# A nanobody against an S4-domain protein from Methanopyrus

The starting design was a 113-residue nanobody that sat with CDR2 and the adjoining framework against its target, a predicted RNA-binding protein from Methanopyrus containing the S4 domain.

Target sequence: MTVGRRLDAFLRDVGLAESRREAKRLVESGRVRVNGKLVRKPWWLVSPGDEIEVDGVTVRVEDNGGERRVSRIEGARSE

Starting nanobody: QVQLQESGGGLVQPGGSLRLSCAASGTIGSDDALGWYRQAPGKERELVASILGDTLRAYAESVEGRFTISRDNVKNTLYLQMNSLKPEDTAMYYCRDQDSKSWGQGTQVTVSS

This is the structural model for those sequences.
């Protein structure tokens, strides 16, 4: 179910930018990191497990397809 | 147009839990991006969590592992389960439809001993 989402679309959709144009500008101007690495490509694909940082604000991305994500680590996976 | 209404806030001790709800009175698309934000006195409104259709969720680092965003498309309702609450989680909490840019009116969460 999980398909990568363009970084500019992701930033707008998650609420870290108010528009795709703003999101693209943030990325191209070097204000966005993915997993600690600067990314200037608005079309970069965001995947579950990524950490996205914009101007000091960091979010962690998780797969929406289930509650078995690593965010619930205390053995919940091993049913 | 989407009308959003938050509920479920209240006063809770540190370490406690609350579940916020956001009911929509209009049609929300199953692919809409929805989010929870919060604003503490004297601070800017900040993103807490988002759910992006049926594909991804995103959480602010400060709440990761403690908060869970979810939605019920049948009931047109967005949820925020908040566990292990801390005094710094005290804020007015707002839901938002990122696609329509609609905001709710907010529900107060106060974490105090």

Every structure and change in binding described here was computed, and none was measured at the bench. Numbering is sequential along each chain and follows no antibody scheme.

The binder's Thr55, Arg57, Tyr59 and Glu61 paired backbone to backbone with the target's Asn64, Glu62, Arg60 and Thr58, largely along a strand. Nearby, binder residues Ala33, Leu47, Ser50 and Leu52 covered the target helix bearing Phe10, Asp13 and Val14, while CDR3 formed salt bridges to the target's Arg12 and Glu18. Each design was made from, and compared with, the parent sequence, meaning the best one so far.

## CDR2 between the helix and the strand

The first edit was Leu56 to Ile, at a CDR2 side chain that lay against the target's Pro48 and Val61. Predicted binding was impaired. Isoleucine only grazed the target's Arg5, Val61 and Glu62, and the binder also lost Thr55's hydrogen bond to Arg5 and Ala58's contact with target Phe10. Branching closer to the backbone probably kept it from filling the space leucine had reached.

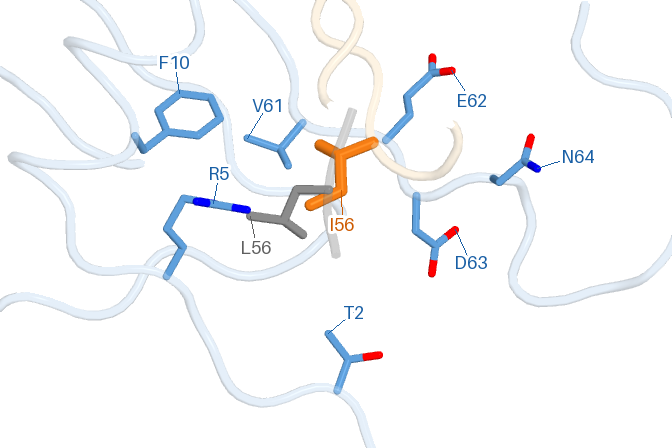
Leu56 to Ile near target Arg5, Val61 and Glu62, with the old side chain gray, the new one orange and target residues blue. In every panel, a dashed line is a polar contact in that particular model; the discussion ignores those that don't recur across predictions.

Leu52 to His changed a CDR2 residue that nestled among the target's Arg5, Phe10, Asp13 and Val14. With histidine introduced, the modelled affinity fell sharply. The ring hydrogen-bonded to Arg5 and Asp13 but no longer rested on Phe10 or Val14. Polar bonds were apparently poor compensation for leaving that hydrophobic patch.

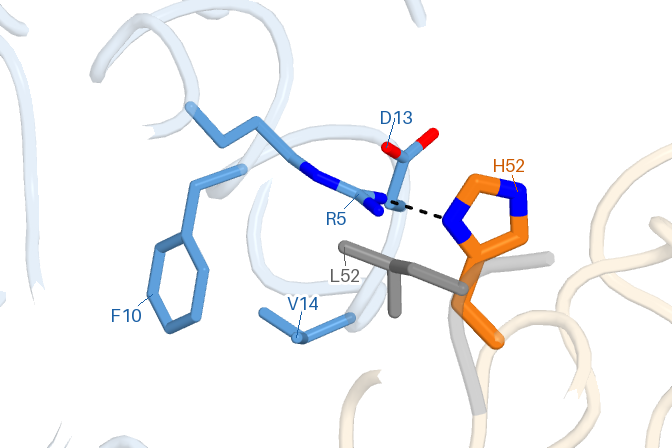
Leu52 to His among target Arg5, Phe10, Asp13 and Val14.

Thr55 to Ser took a methyl group from a binder residue that hydrogen-bonded to target Arg5 and paired with the backbone of target Asn64. This variant's predicted grip was looser than before. Serine kept both interactions, so the contacts did not explain the loss.

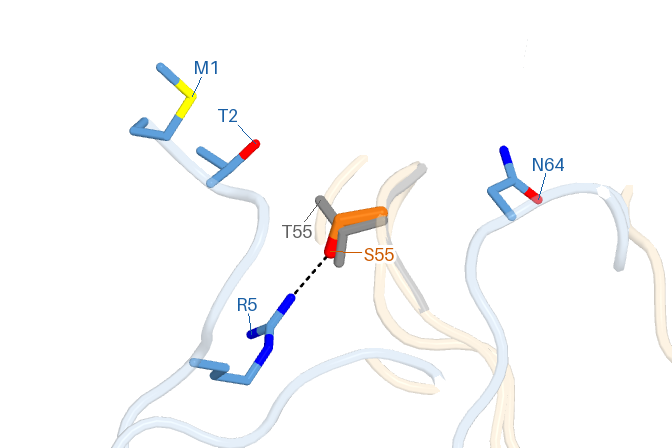
Thr55 to Ser beside target Thr2, Arg5 and Asn64.

The binder was next changed by Leu52 to Ile, again where leucine met the target's Arg5, Phe10, Asp13 and Val14. Computed binding was enhanced, and this design became the parent sequence. Isoleucine held on to Phe10, Asp13 and Val14, while its contact with Arg5 lapsed here and came and went in later models. It plausibly kept the hydrophobic cover with a shape better suited to the helix.

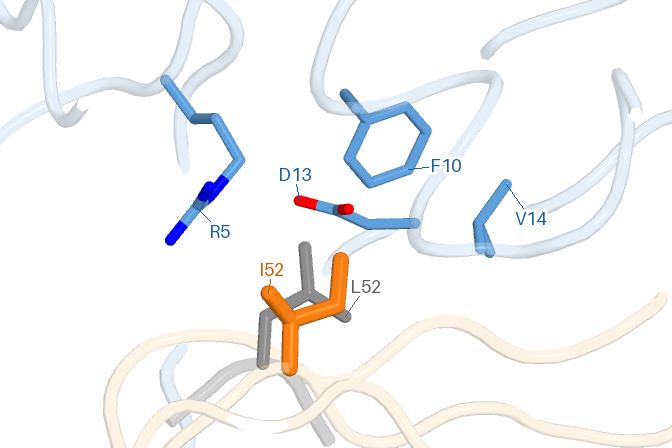
Leu52 to Ile among target Arg5, Phe10, Asp13 and Val14.

Leu56 to Pro replaced the binder's contact with target Pro48 and Val61. With proline in place, the expected affinity dropped steeply, and the nanobody could not be placed reliably on the target. Proline restricts the backbone and lacks an amide hydrogen, so it may have distorted the segment that paired with the target strand.

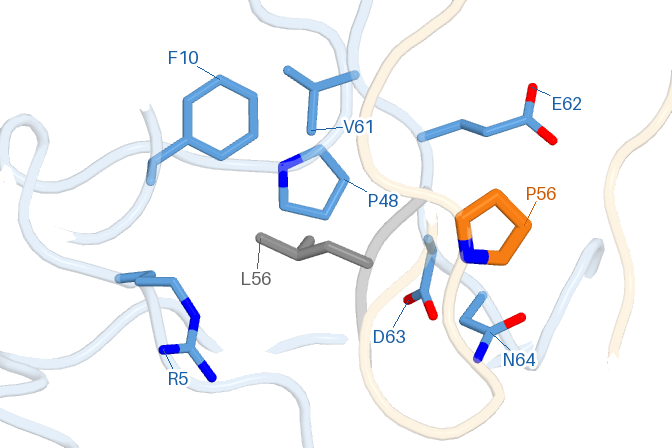
Leu56 to Pro, laid onto the earlier design's pose, near target Pro48, Val61 and Glu62.

## The CDR loops around the helix

In CDR1, Ala33 to Pro altered a small residue that leaned on the target's Asp13. The variant's modelled grip was tighter, and Pro33 joined Ile52 in the parent sequence. Proline touched the same aspartate, so no new partner accounted for the gain. It may have steadied the loop in a conformation that already suited the helix.

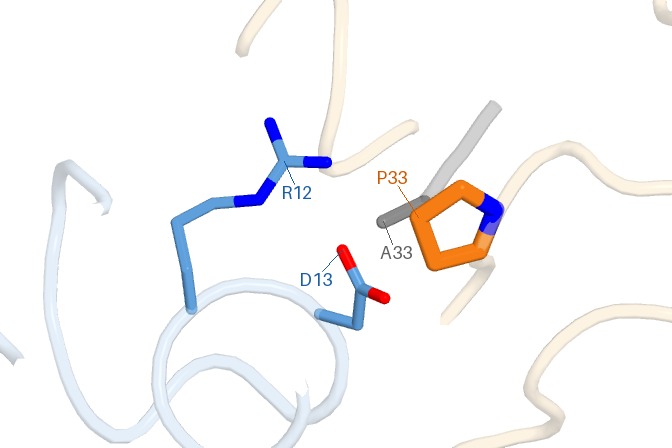
Ala33 to Pro beside target Arg12 and Asp13.

The next design combined Ile52 to His, Asp54 to Glu and Leu56 to Val. In the parent sequence, Ile52 touched target Arg5, Phe10, Asp13 and Val14, the backbone of Asp54 bonded to target Asn64, and Leu56 met target Pro48 and Val61. The predicted result was weaker binding.

The pose shifted, with His52 bonding to target Asp13, Val56 lying against target Glu62 and Glu54 finding no lasting partner. Binder Arg57 gained a salt bridge to Asp13, but Thr55 lost its backbone pairing with Asn64. Lost hydrophobic contact was a likely contributor, though no single edit could be blamed.

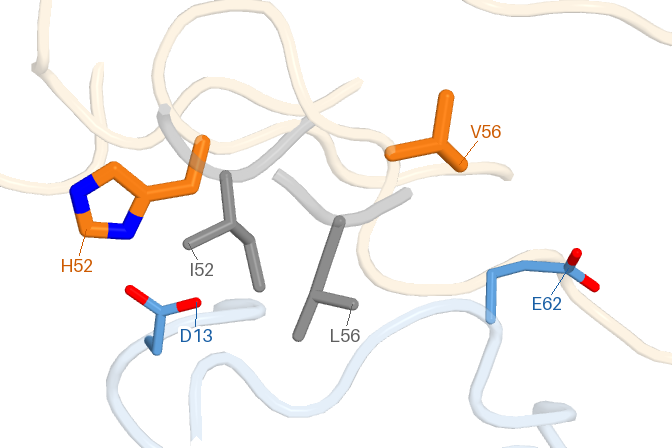
Leu56 to Val and Ile52 to His near target Asp13 and Glu62, with the old binder laid onto the new pose.

In CDR3, Arg96 to Tyr replaced the salt-bridge partner of the target's Glu18. With tyrosine introduced, the computed affinity fell a long way. Tyr96 made no persistent contact, and the binder's Ser50 and Gln98 lost their hydrogen bonds to the backbone of target Val14, although binder Tyr37 gained one there and Gln98 turned to target Arg12. The charge pair had probably helped to seat this whole edge of the interface.

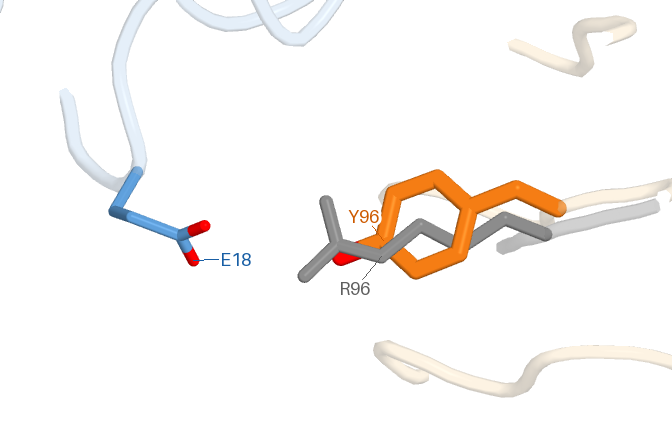
Arg96 to Tyr near target Glu18.

Pro33 to Gly, Ile51 to Arg and Leu56 to Tyr came together. Pro33 had rested on target Asp13 and Leu56 on target Pro48 and Val61, while Ile51 had no regular partner. This variant's predicted grip was far looser, and no trustworthy pose emerged. A more flexible CDR1, a new charge in CDR2 and extra bulk could each have contributed.

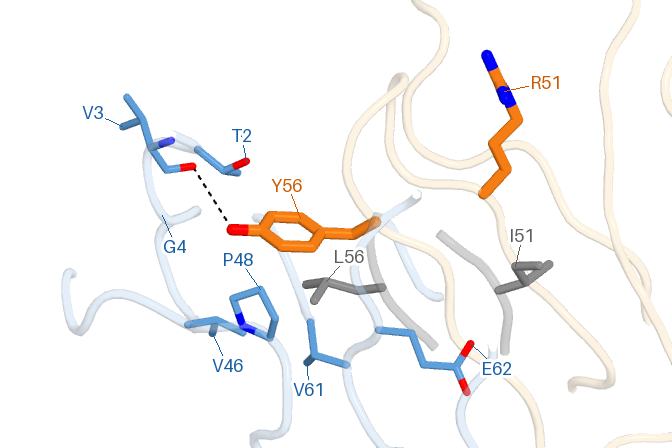
Leu56 to Tyr and Ile51 to Arg, with target Val46, Pro48, Val61 and Glu62.

## The CDR2 turn and the paired strand

The binder was then changed by Asp54 to Glu alone, where its backbone hydrogen-bonded to the target's Asn64. There was no net effect on predicted binding, and the parent sequence kept aspartate. Glutamate preserved the charge and only brushed Asn64, suggesting that little depended on this particular contact.

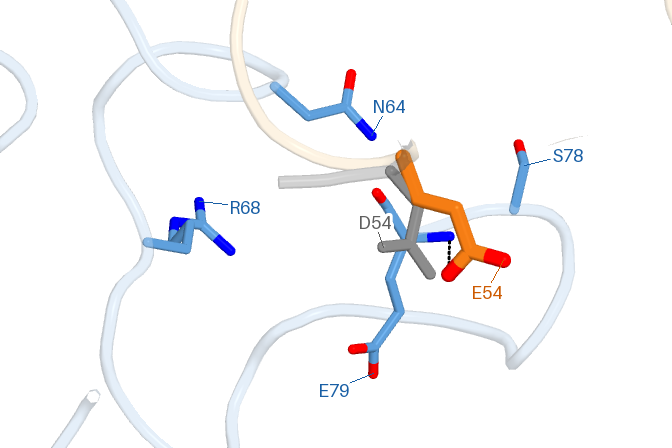
Asp54 to Glu near target Asn64 and Arg68.

Another design joined Asp54 to Ser, Leu56 to Pro and Tyr59 to Asn. Asp54 had bonded to target Asn64, Leu56 had met target Pro48 and Val61, and Tyr59 had paired with the backbone of target Arg60 while lying against target Glu62. With these edits, the modelled affinity fell heavily, and the binder's position became too uncertain to read contacts from. Pro56 had done similar damage alone and may have been enough, leaving the effects of the other edits unknown.

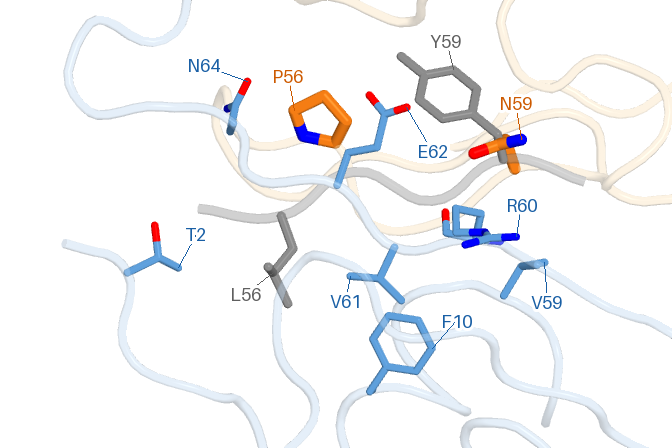
Leu56 to Pro and Tyr59 to Asn, laid onto the earlier design's pose, along target Arg60, Val61 and Glu62.

Thr55 to Ala trimmed a binder residue whose only steady contact by now was its backbone pairing with target Asn64. The variant's computed grip was about as tight as before, and the edit was not adopted. Alanine preserved the pairing, as expected of a main-chain interaction. Why serine had fared worse in an earlier parent sequence remained unclear.

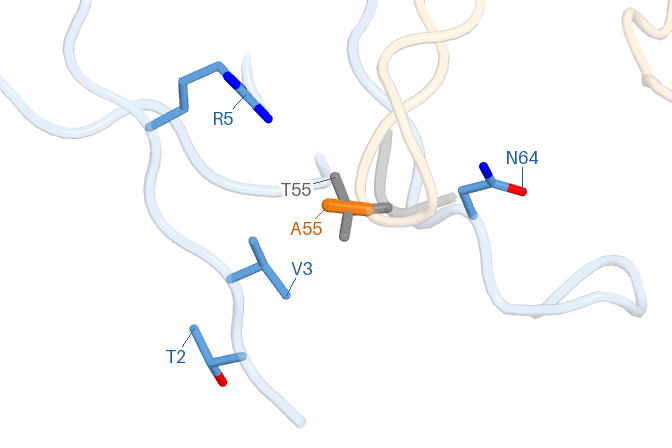
Thr55 to Ala beside target Thr2, Arg5 and Asn64.

Gly53 to Asp, Asp54 to Ser and Thr55 to Ala rewrote the binder's turn. Gly53 had made no lasting contact, while the other two bonded through their backbones to target Asn64. Predicted binding improved, and all three edits entered the parent sequence.

Asp53 formed a salt bridge with target Arg5 and a backbone hydrogen bond to Asn64. Ser54 only skimmed Asn64, Ala55 kept its pairing, and Ile52 let go of Arg5. The new charge pair was an attractive explanation, especially as Ala55 alone had been neutral, but neither Asp53 nor Ser54 was tested separately, so the gain belonged to the set.

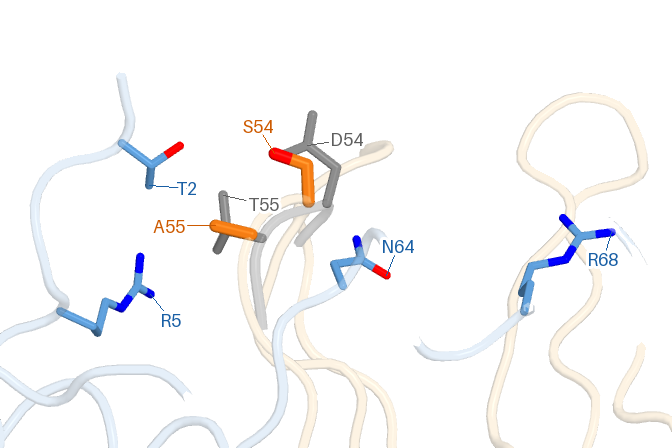
Thr55 to Ala and Asp54 to Ser near target Arg5, Asn64 and Arg68.

## The hydrophobic face of CDR2

Ile52 to Phe put an aromatic ring where the binder touched target Phe10, Asp13 and Val14. With it introduced, the expected affinity fell markedly. Phenylalanine reached all of these and target Arg5 too, but binder Asp53 lost its bond to target Asn64, and Leu56 came away from target Val61. The larger side chain seemed to fit only at its neighbors' expense.

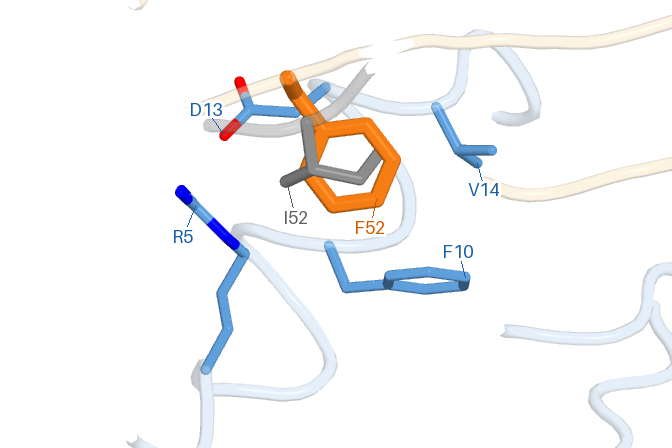
Ile52 to Phe among target Arg5, Phe10, Asp13 and Val14.

Leu56 to Tyr was now made alone, at the binder's contact with target Pro48 and Val61. The variant's modelled grip was looser. Tyrosine retained both contacts and added a hydrogen bond to the backbone of target Val46, so the contacts offered no clear cause. Taken with the isoleucine result, this suggested a site sensitive to shape as well as hydrophobicity.

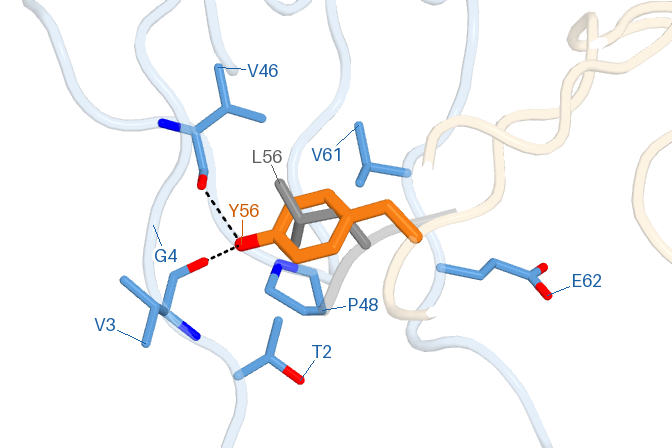
Leu56 to Tyr near target Val46, Pro48 and Val61.

Ala58 to Phe enlarged a binder side chain tucked against the target's Phe10 and Val59. What followed was a large impairment of predicted binding. The ring additionally reached target Val14, Ser71 and Ile73, but the pose moved. Framework Leu47 left target Val14 and Leu16, and Asp53 lost its bond to target Asn64. The ring probably acted as a wedge where a methyl group had allowed a close approach.

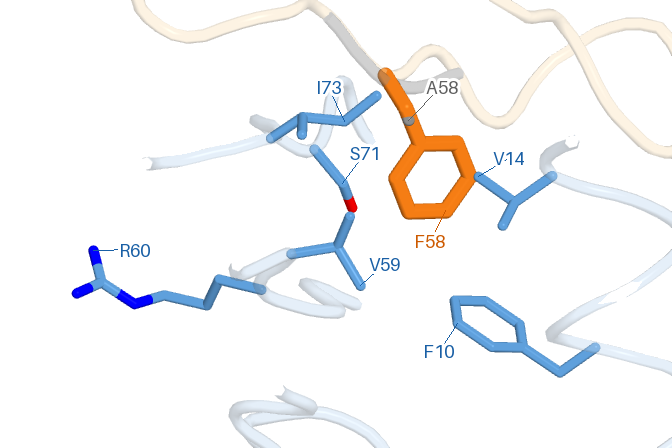
Ala58 to Phe among target Phe10, Val14, Val59 and Ile73, with the old binder laid onto the new pose.

## The backbone at the end of the helix

In CDR3, Gln98 to Asp changed a residue that hydrogen-bonded to the backbone of target Val14. With aspartate there, the computed affinity dropped sharply. Asp98 made only glancing contact with target Arg12 through Gly15, and binder Ser50 also lost its bond to Val14. Aspartate is shorter and cannot ordinarily donate a hydrogen bond to a carbonyl, and its charge was probably unwelcome near target Asp13.

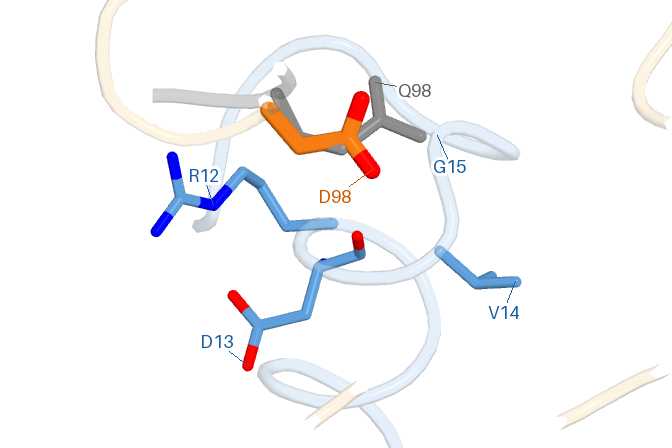
Gln98 to Asp beside target Arg12, Asp13, Val14 and Gly15.

Ser50 to Ile replaced a CDR2 residue that both touched target Val14 and hydrogen-bonded to its backbone. This variant's predicted grip was much looser. Isoleucine still touched Val14 but had no hydroxyl for the bond. Binder Leu47 lost target Val14 and Leu16, and binder Lys101 lost its bond to the backbone of target Glu18. Added bulk likely compounded the missing hydrogen bond by holding the surfaces apart.

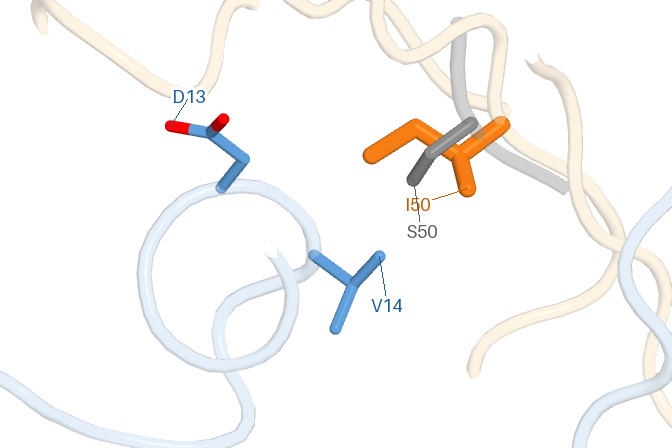
Ser50 to Ile beside target Asp13 and Val14.

## The whole interface

The best design carried Ala33 to Pro, Leu52 to Ile, Gly53 to Asp, Asp54 to Ser and Thr55 to Ala. Its predicted binding was far better than that of the starting design, and its interface was modelled with confidence.

Final nanobody: QVQLQESGGGLVQPGGSLRLSCAASGTIGSDDPLGWYRQAPGKERELVASIIDSALRAYAESVEGRFTISRDNVKNTLYLQMNSLKPEDTAMYYCRDQDSKSWGQGTQVTVSS

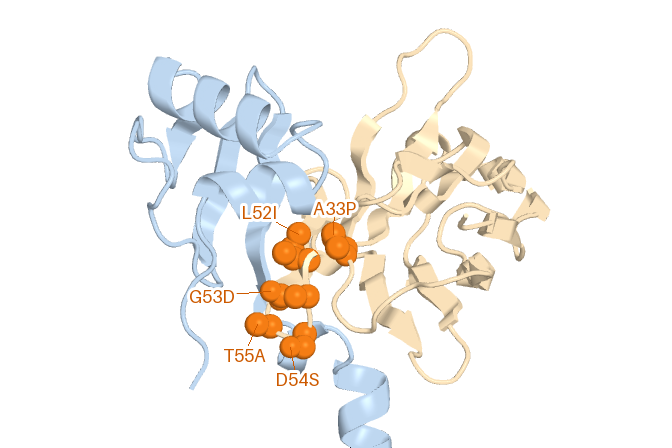
The final complex, with the target pale blue, the binder pale orange and side chains that differ from the start as orange spheres.

The predictions favored a binder that paired its backbone with the target from Thr58 to Asn64, using positions 55, 57, 59 and 61, and covered the adjacent hydrophobic surface with closely sized side chains. That meant isoleucine at 52 over target Phe10 and Val14, leucine at 56 against target Pro48 and Val61, and a small alanine at 58, with framework Leu47 resting on target Val14 and Leu16.

Around that core, they favored hydrogen-bond donors for the backbone of target Val14, supplied by Ser50 and Gln98, and a positive Arg96 facing target Glu18. Proline suited binder position 33. The CDR2 turn tolerated some variation and did best with Asp53, Ser54 and Ala55 together, which placed an acid beside target Arg5.

The binder choices they disfavored were proline in the paired segment at 56, isoleucine or tyrosine at the same position, histidine or phenylalanine at 52, serine at 55, bulk at 50 or 58, tyrosine for the charge at 96, and aspartate at 98. Larger side chains that reached more of the target were predicted to bind worse when they unseated the contacts around them.